Biochemist: The target is a cupin type-2 domain-containing protein from Bacillota, possibly just one domain of it, and the binder is a nanobody.

Target: MAFIEPNPIQATNKADGNGTITIVKLLTPAELDGKCDMYAKVIIPPLCSIGVHEHHGNTETYHILSGTALYNDNGQEVTIGAGTTTFCPDGEKHGIANPSKTEDLVFMALIIKK

Starting nanobody: DVQLVESGGGLVQAGGSLRLSCAASGFIPGISSEYWGRQAPGKGREWVSGISDDSDIIAYASSVKGRFTISRDNAKNTLYLQMNNLKPEDTALYYCAKFVEGPYPKTYWGQGTQVTVSS

The predicted pose of the binder on its target:
């Protein structure tokens, strides 16, 4: 099958974060083939967030498409913009917040299984 | 130049209340939002609550929703956090931050004020 229908879902207070975000899953478990846990586009509205969380048995990459992110890297906060790629190794912690009141934060998320 | 100064921290018994303040100075007028974060002993920073400069958008982490209230006094250029029904797990260094919008968006942080909740 060449084309896969996106599956948007809503997540409220993801990882003890704020508000409701949209996770647009781009691959089903069938296409992920036991290799990845998720490949998605994530949309974080103004002042919403994903809380700091730890990865167990997998890694996570964010690639920022638009907006500004306040990224938490193992308890250190840094502001990043479009074009930045982050990587959270297995056993480490990260989180991401949209500090803007005017723009959505949009990024790609990839979770690779170990 | 720009400055964020927190105050109002202290020692309080579980179930008690505190009100934190964050006074901002030196900022050029413009579109912004502000937030409170905290850092528990031996832990990393976590986001607690945020508010837009016009107070139209207000946000809370689920762990504090219903107990904490964020607000602003625009005349005093001061951000507040009313913390009620405090628990030992709320013990942390509380800091404010201001995100300034524009062609070079930037976040500024205060130094923080210590809150200790005894059981």
């Amino acid at each position: 099958m060449a084309f896969i229908e996106p599956n948007p879902i809503q997540a409220t207070n993801k990882a003890d974060g704020n508000g409701t975000i949209t996770i647009v899953k781009l691959l089903t478990p069938a296409e992920l083939d036991g290799k990845c846990d998720m490949y998605a586009k994530v949309i974080i509205p103004p002042l919403c967030s994903i809380g700091v969380h730890e990865h167990h048995g997998n890694t996570e990459t964010y690639h920022i498409l638009s907006g500004t992110a306040l990224y938490n890297d193992n308890g250190q906060e840094v502001t990043i913009g479009a074009g930045t790629t982050t990587f959270c190794p297995d056993g480490e912690k990260h989180g991401i917040a949209n500090p803007s009141k005017t723009e959505d934060l949009v990024f790609m998320a990839l979770i690779i299984k170990k | 130049d720009v400055q964020l100064v927190e105050s109002g921290g202290g020692l309080v018994q579980a179930g008690g209340s505190l009100r934190l303040s964050c006074a901002a100075s030196g900022f050029i007028p413009g579109i912004s939002s502000e937030y409170w974060g905290r850092q528990a002993p031996g832990k990393g920073r976590e986001w607690v609550s945020g508010i837009s400069d016009d107070s139209d958008i207000i946000a809370y982490a689920s762990s504090v929703k219903g107990r904490f209230t964020i607000s602003r006094d625009n005349a005093k250029n001061t951000l507040y956090l009313q913390m009620n029904n405090l628990k030992p797990e709320d013990t942390a260094l509380y800091y404010c931050a201001k995100f300034v919008e524009g062609p070079y968006p930037k976040t500024y942080w205060g130094q923080g004020t210590q809150v200790t909740v005894s059981s």

Where do they meet?

Structural biologist: On a patch of target strands carrying L47, L70, E77, T79 and A97, and on loops that include D16 to N18 and P99 to T102. Numbering is sequential along each chain, with no antibody scheme. The structures are computed, and every effect on binding comes from a calculated assessment of the interface rather than an experiment.

Biochemist: The first trial is E101->D, in the nanobody's CDR3. What happens?

Structural biologist: It is predicted to be very harmful. Binder E101 hydrogen-bonds to target S100, T102 and the backbone of K101. Aspartate keeps the charge but is one carbon shorter, so it may not reach them. The variant has no reliable pose, and the start remains the working design.

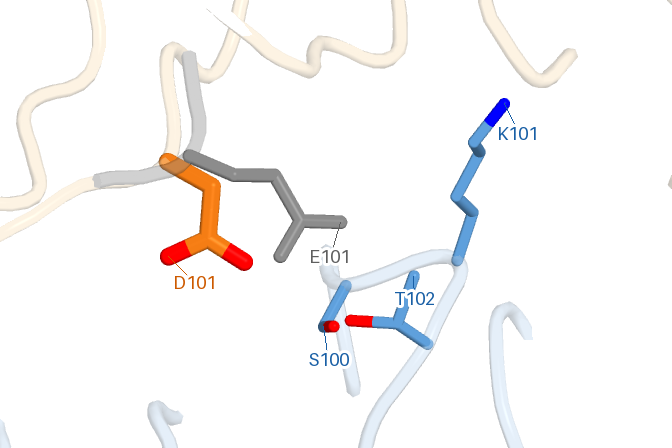
E101->D beside target S100, K101 and T102, with the old side chain gray, the new one orange and target residues blue. Each close-up shows one of several predicted models, with close polar atoms joined by dashes; the text goes by what most predictions agree on, which may be fewer bonds.

Biochemist: What about Y35->S with T107->D?

Structural biologist: The pair is predicted to be strongly harmful. Binder Y35 rests on target L70, and binder T107 hydrogen-bonds to target T79. The new contacts are uncertain, but serine removes a ring and aspartate adds charge, and either could be responsible.

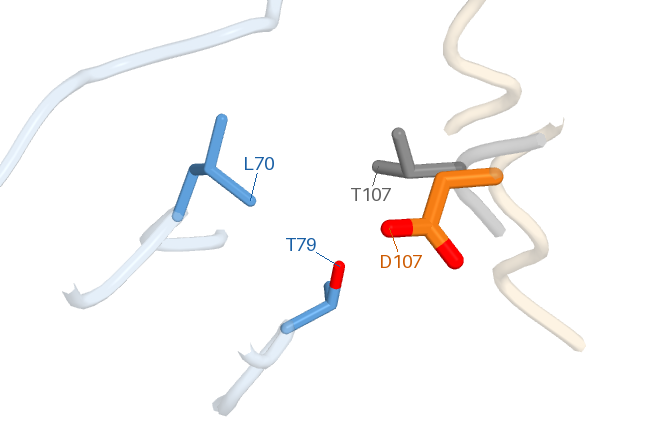
T107->D, overlaid on the earlier pose, near target L70 and T79.

Biochemist: And D53->N with E101->G?

Structural biologist: Very harmful, by prediction, leaving no dependable placement. Binder D53 in CDR2 forms a salt bridge with target K101, which neutral asparagine cannot do, while glycine deletes the CDR3 side chain holding that same loop. Their separate costs are unknown.

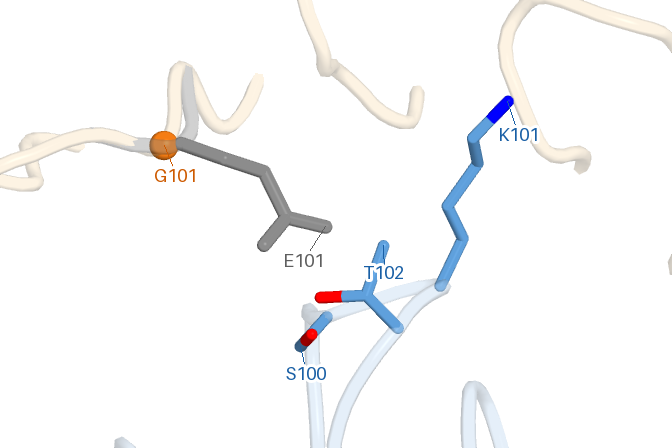
E101->G, overlaid on the earlier pose, near target S100, K101 and T102.

Biochemist: How does S33->Y in CDR1 fare?

Structural biologist: This mutation is predicted to be highly harmful. The small serine hydrogen-bonds to the backbone of target P99. A tyrosine ring probably cannot fit so close to the main chain, though there is no trustworthy pose to confirm that.

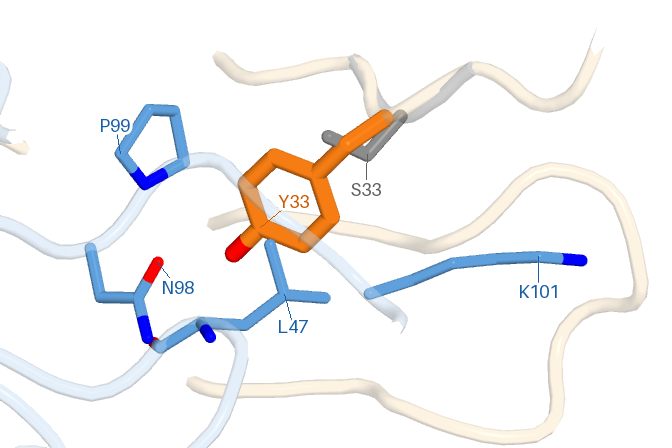
S33->Y, overlaid on the earlier pose, near target L47, N98, P99 and K101.

Biochemist: What do I28->T and I57->L do together?

Structural biologist: They are predicted to be helpful, and both enter the working design. Binder position 28 in CDR1 has no lasting target contact before or after. At 57 in CDR2, leucine lies against target L47 and K101, as isoleucine does. Its different branching may fit better, but the contacts don't explain the gain or assign the credit.

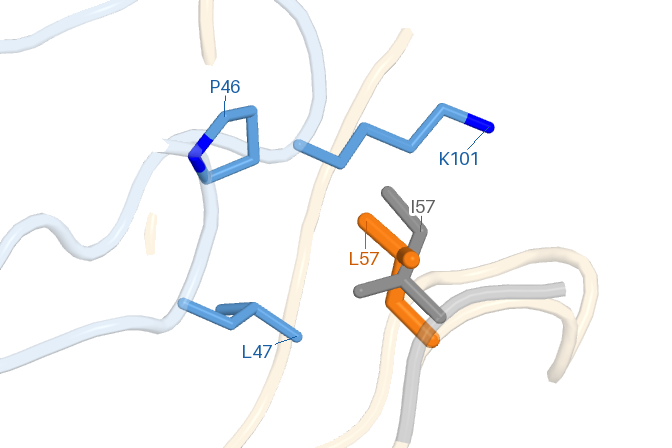
I57->L beside target P46, L47 and K101.

Biochemist: Staying at that position, what about L57->E?

Structural biologist: The prediction is that it is very harmful, so leucine stays. No convincing complex emerges. Although glutamate might pair with target K101, I infer that this spot prefers nonpolar contact with target L47 and the lysine's hydrocarbon stem.

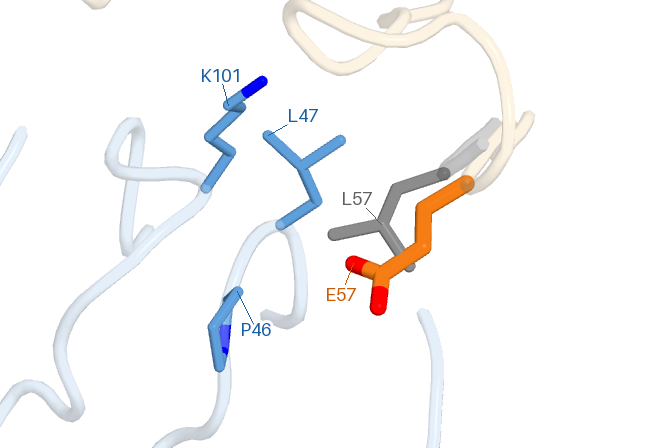
L57->E, overlaid on the earlier pose, near target P46, L47 and K101.

Biochemist: And S33->F with G50->K?

Structural biologist: That is predicted to be severely harmful, with the pose unresolved. Phenylalanine lacks serine's hydroxyl for bonding to target P99 and may crowd it. Binder G50 in CDR2 only grazes target L47, and lysine would put a charge beside that hydrophobic residue.

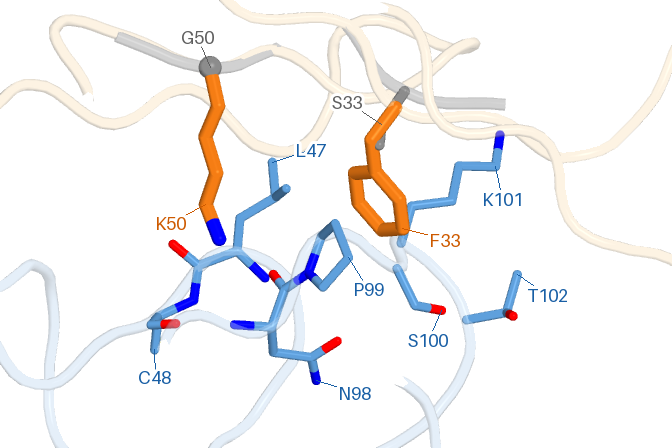
S33->F and G50->K, overlaid on the earlier pose, near target L47, P99 and K101.

Biochemist: What comes of A59->D with E101->N?

Structural biologist: A large harmful effect is predicted, and the placement is uncertain. Binder A59 in CDR2 sits against target N18, where aspartate adds bulk and charge. Asparagine at binder 101 may be too short to keep the glutamate's hydrogen bonds.

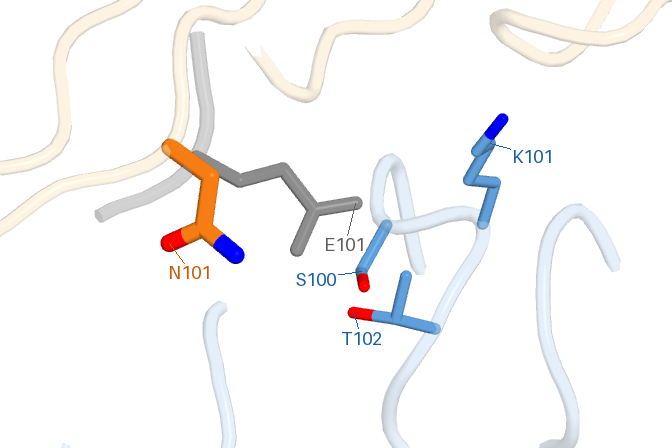
E101->N, overlaid on the earlier pose, near target S100, K101 and T102.

Biochemist: How about I31->N with E101->K?

Structural biologist: These are also predicted to be very harmful. Binder I31 in CDR1 leans on target K101. One mutation makes that partner polar, and the other brings a positive charge near the target lysine. Without a credible pose, both explanations are tentative.

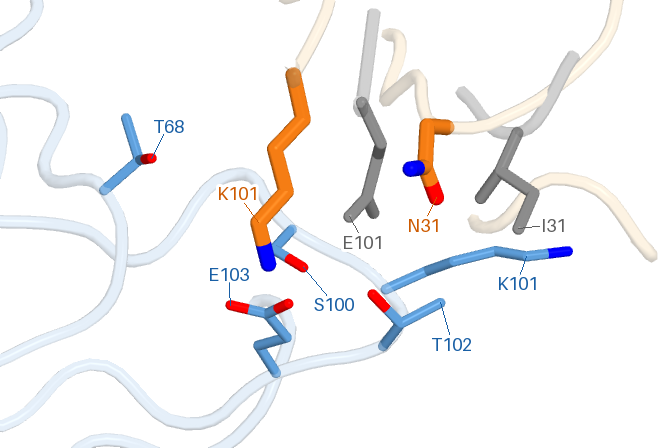
E101->K and I31->N, overlaid on the earlier pose, near target S100, K101 and T102.

Biochemist: What about S52->Y with T107->H?

Structural biologist: Strongly harmful is the prediction, with no settled binding mode. Binder S52 in CDR2 touches target K101, and binder T107 bonds to target T79. Both are small, and a ring may overfill either space.

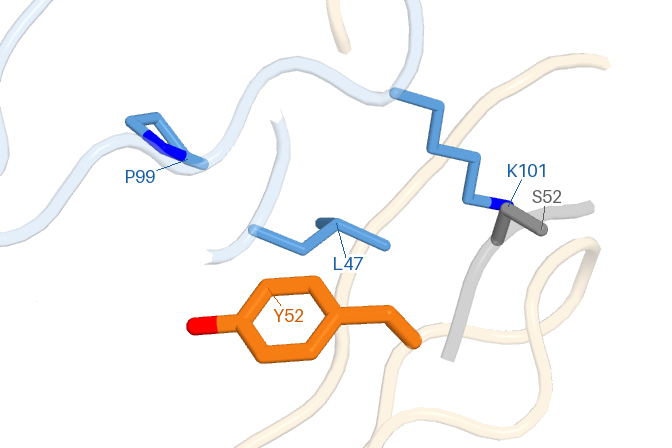
S52->Y beside target L47, P99 and K101.

Biochemist: And V100->I with K106->E, both in CDR3?

Structural biologist: The combination is predicted to be helpful and joins the working design. Neither position contacts the target consistently, before or after, so the contacts offer no explanation. An indirect effect on loop shape or overall charge is possible.

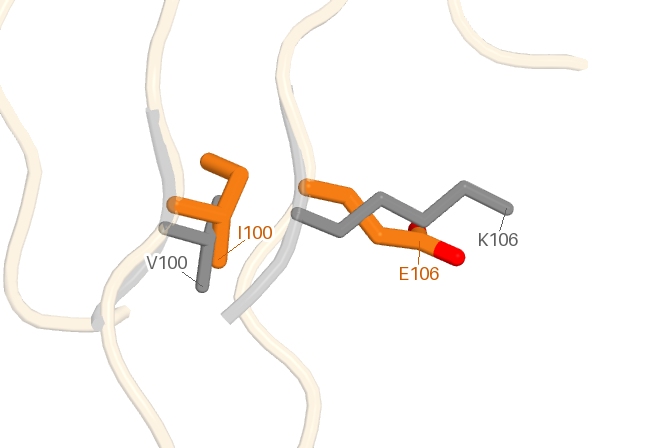
V100->I and K106->E, with no target residue close enough to draw.

Biochemist: What does E101->D do in this background?

Structural biologist: It is predicted to be harmful, and glutamate stays. This time there is a pose to inspect: aspartate only brushes target S100 and T102, and the hydrogen bonds to them and to the target K101 backbone are gone. That supports the idea that reach matters, even with the charge preserved.

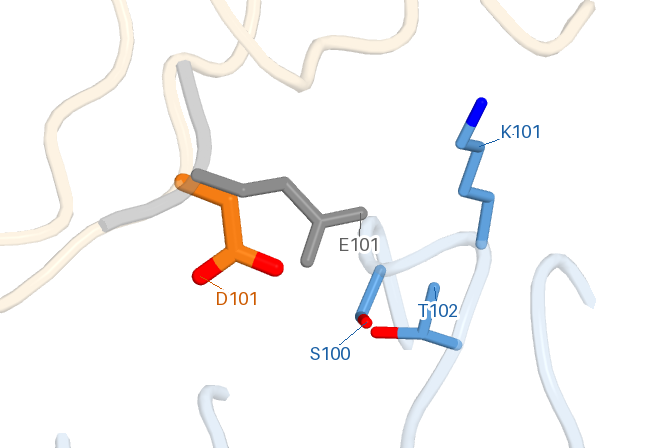
E101->D beside target S100, K101 and T102.

Biochemist: How do I51->Q and F99->T fare?

Structural biologist: Together they are predicted to be very harmful, yielding no reliable complex. Binder F99 in CDR3 covers target T68, P99 and S100, a surface threonine could hardly span. Binder I51 scarcely meets target L47, but it may support CDR2, so I can't blame the lost ring alone.

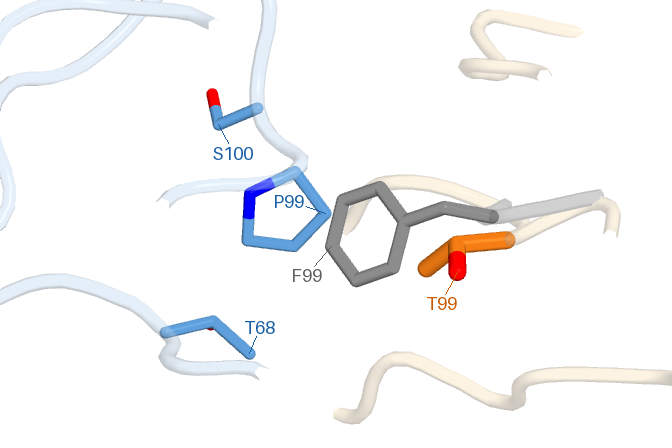
F99->T, overlaid on the earlier pose, near target T68, P99 and S100.

Biochemist: What about G50->F?

Structural biologist: It is predicted to be helpful and becomes part of the working design. Where glycine hardly reaches target L47, phenylalanine nestles against L47, L70 and A97, apparently filling a hydrophobic gap. Neighbours adjust too: binder Y35 gains a hydrogen bond to target E77, and binder W47 now presses on that glutamate. Binder E46 also comes near target D16, a like-charge pairing that the gains seem to outweigh.

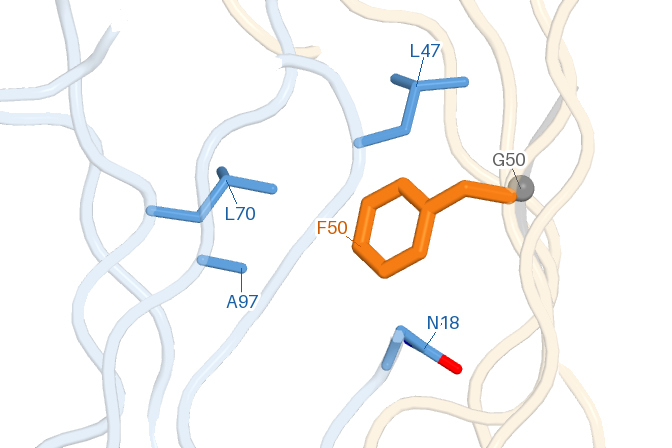
G50->F among target N18, L47, L70 and A97.

Biochemist: And I31->T?

Structural biologist: That one is predicted to be harmful. Threonine loses isoleucine's contact with target K101, and binder F99 no longer rests on target S100. The larger nonpolar side chain seems to help seat this target loop, and it is retained.

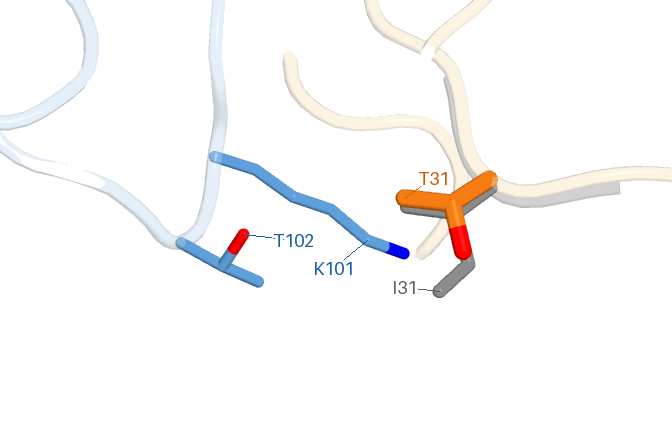
I31->T near target K101 and T102.

Biochemist: What happens with D54->N in CDR2?

Structural biologist: It is predicted to be harmless, with no real gain, so the working design keeps aspartate. The salt bridge to target K101 becomes a hydrogen bond. Binder D53 loses its packing against that lysine but keeps its own salt bridge, which may make the second charge dispensable.

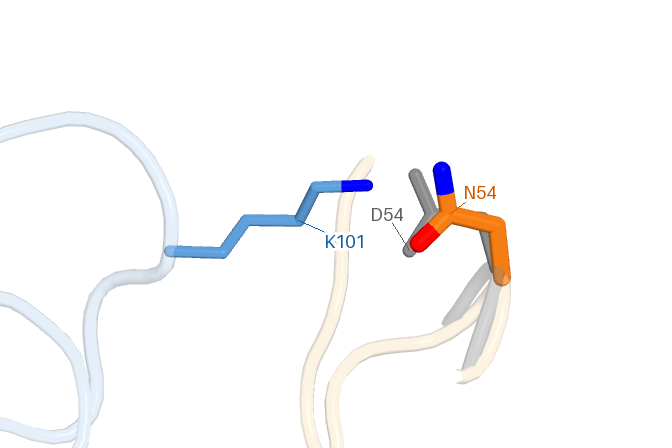
D54->N beside target K101.

Biochemist: How about Y35->L with T107->S?

Structural biologist: The predicted effect is very harmful. Leucine loses tyrosine's hydrogen bond to target E77 and only skims target L70. Serine gives up threonine's contact with target L70 and its bond to target T79, despite keeping a hydroxyl. Binder W109 gains contact with target L70 and the like-charge pairing disappears, but binder A61 and S62 lose contacts with target N18 and N13 respectively. That suggests a shift across the interface.

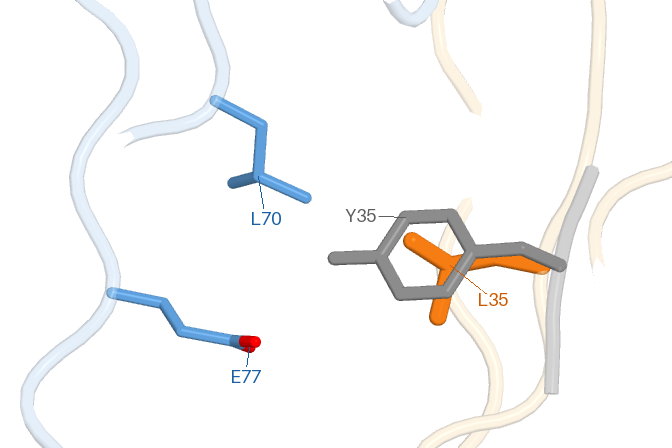
Y35->L beside target L70 and E77.

Biochemist: What do S52->Y and L57->Y do?

Structural biologist: They are predicted to be highly harmful. Both original residues touch target K101, and the leucine also meets target L47. Two tyrosines probably crowd this corner, although the variant's pose is too uncertain to tell.

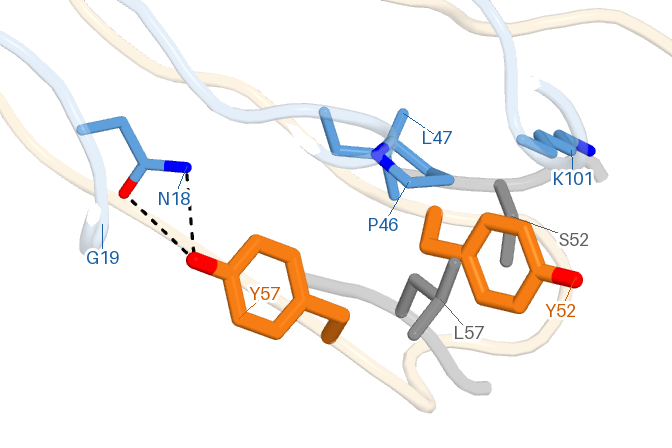
L57->Y and S52->Y near target N18, P46, L47 and K101.

Biochemist: And S33->N with T107->Q?

Structural biologist: This trial is predicted to be very harmful, with no clear placement. The original hydroxyls bond to the target's P99 backbone and T79 respectively. Amides can hydrogen-bond too, but their extra length may spoil the geometry at either site.

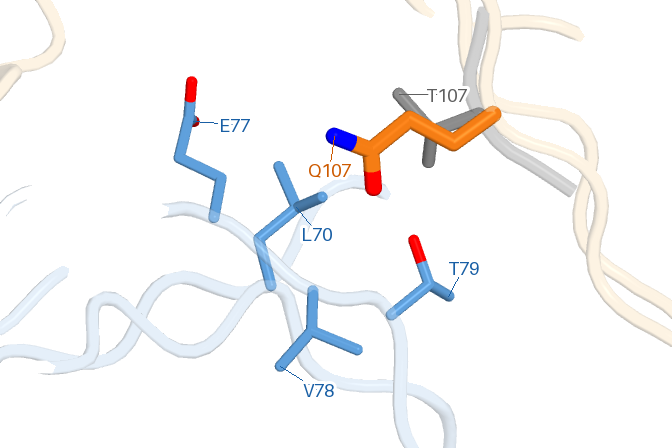
T107->Q, overlaid on the earlier pose, near target L70, E77 and T79.

Biochemist: Which design comes out best overall?

Structural biologist: The one carrying I28->T, G50->F, I57->L, V100->I and K106->E. Its predicted binding is far better than the start's, and its interface is modelled with confidence.

Final nanobody: DVQLVESGGGLVQAGGSLRLSCAASGFTPGISSEYWGRQAPGKGREWVSFISDDSDLIAYASSVKGRFTISRDNAKNTLYLQMNNLKPEDTALYYCAKFIEGPYPETYWGQGTQVTVSS

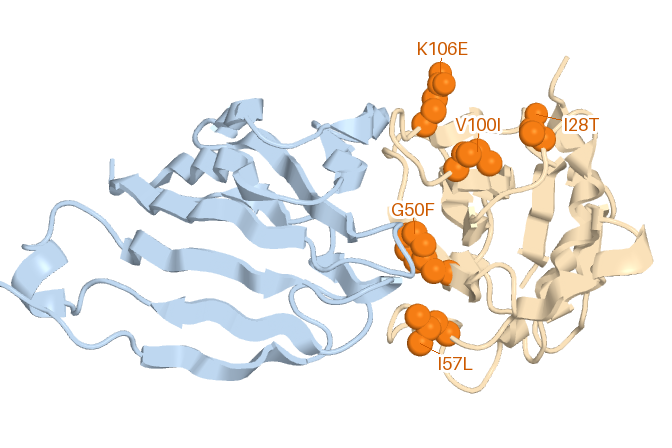
The final complex, with the target pale blue, the binder pale orange and side chains that differ from the start as orange spheres.

Biochemist: So what does this target want from a binder?

Structural biologist: The predictions favor surrounding target K101 with nonpolar side chains at binder 31 and 57, a small residue at 52 and nearby negative charge, though 54 can be neutral. Along the same target loop, they favor binder S33, the ring of F99 and the full reach of E101.

On the target strands, they favor phenylalanine at binder 50 over the hydrophobic patch, alongside binder Y35 and T107, which combine packing with hydrogen bonds. The framework also carries contacts, though no trial tests them: binder R45, W47, Y95 and W109 gather around target E77, and binder Y60 to S63 bond to target D16 and N18.

They argue against shortening binder 101, putting a ring at 33, an acid at 57 or a small polar residue at 31. Bulk at 52 and replacements at 35, 99 or 107 also look unfavorable, but that evidence comes only from paired mutations.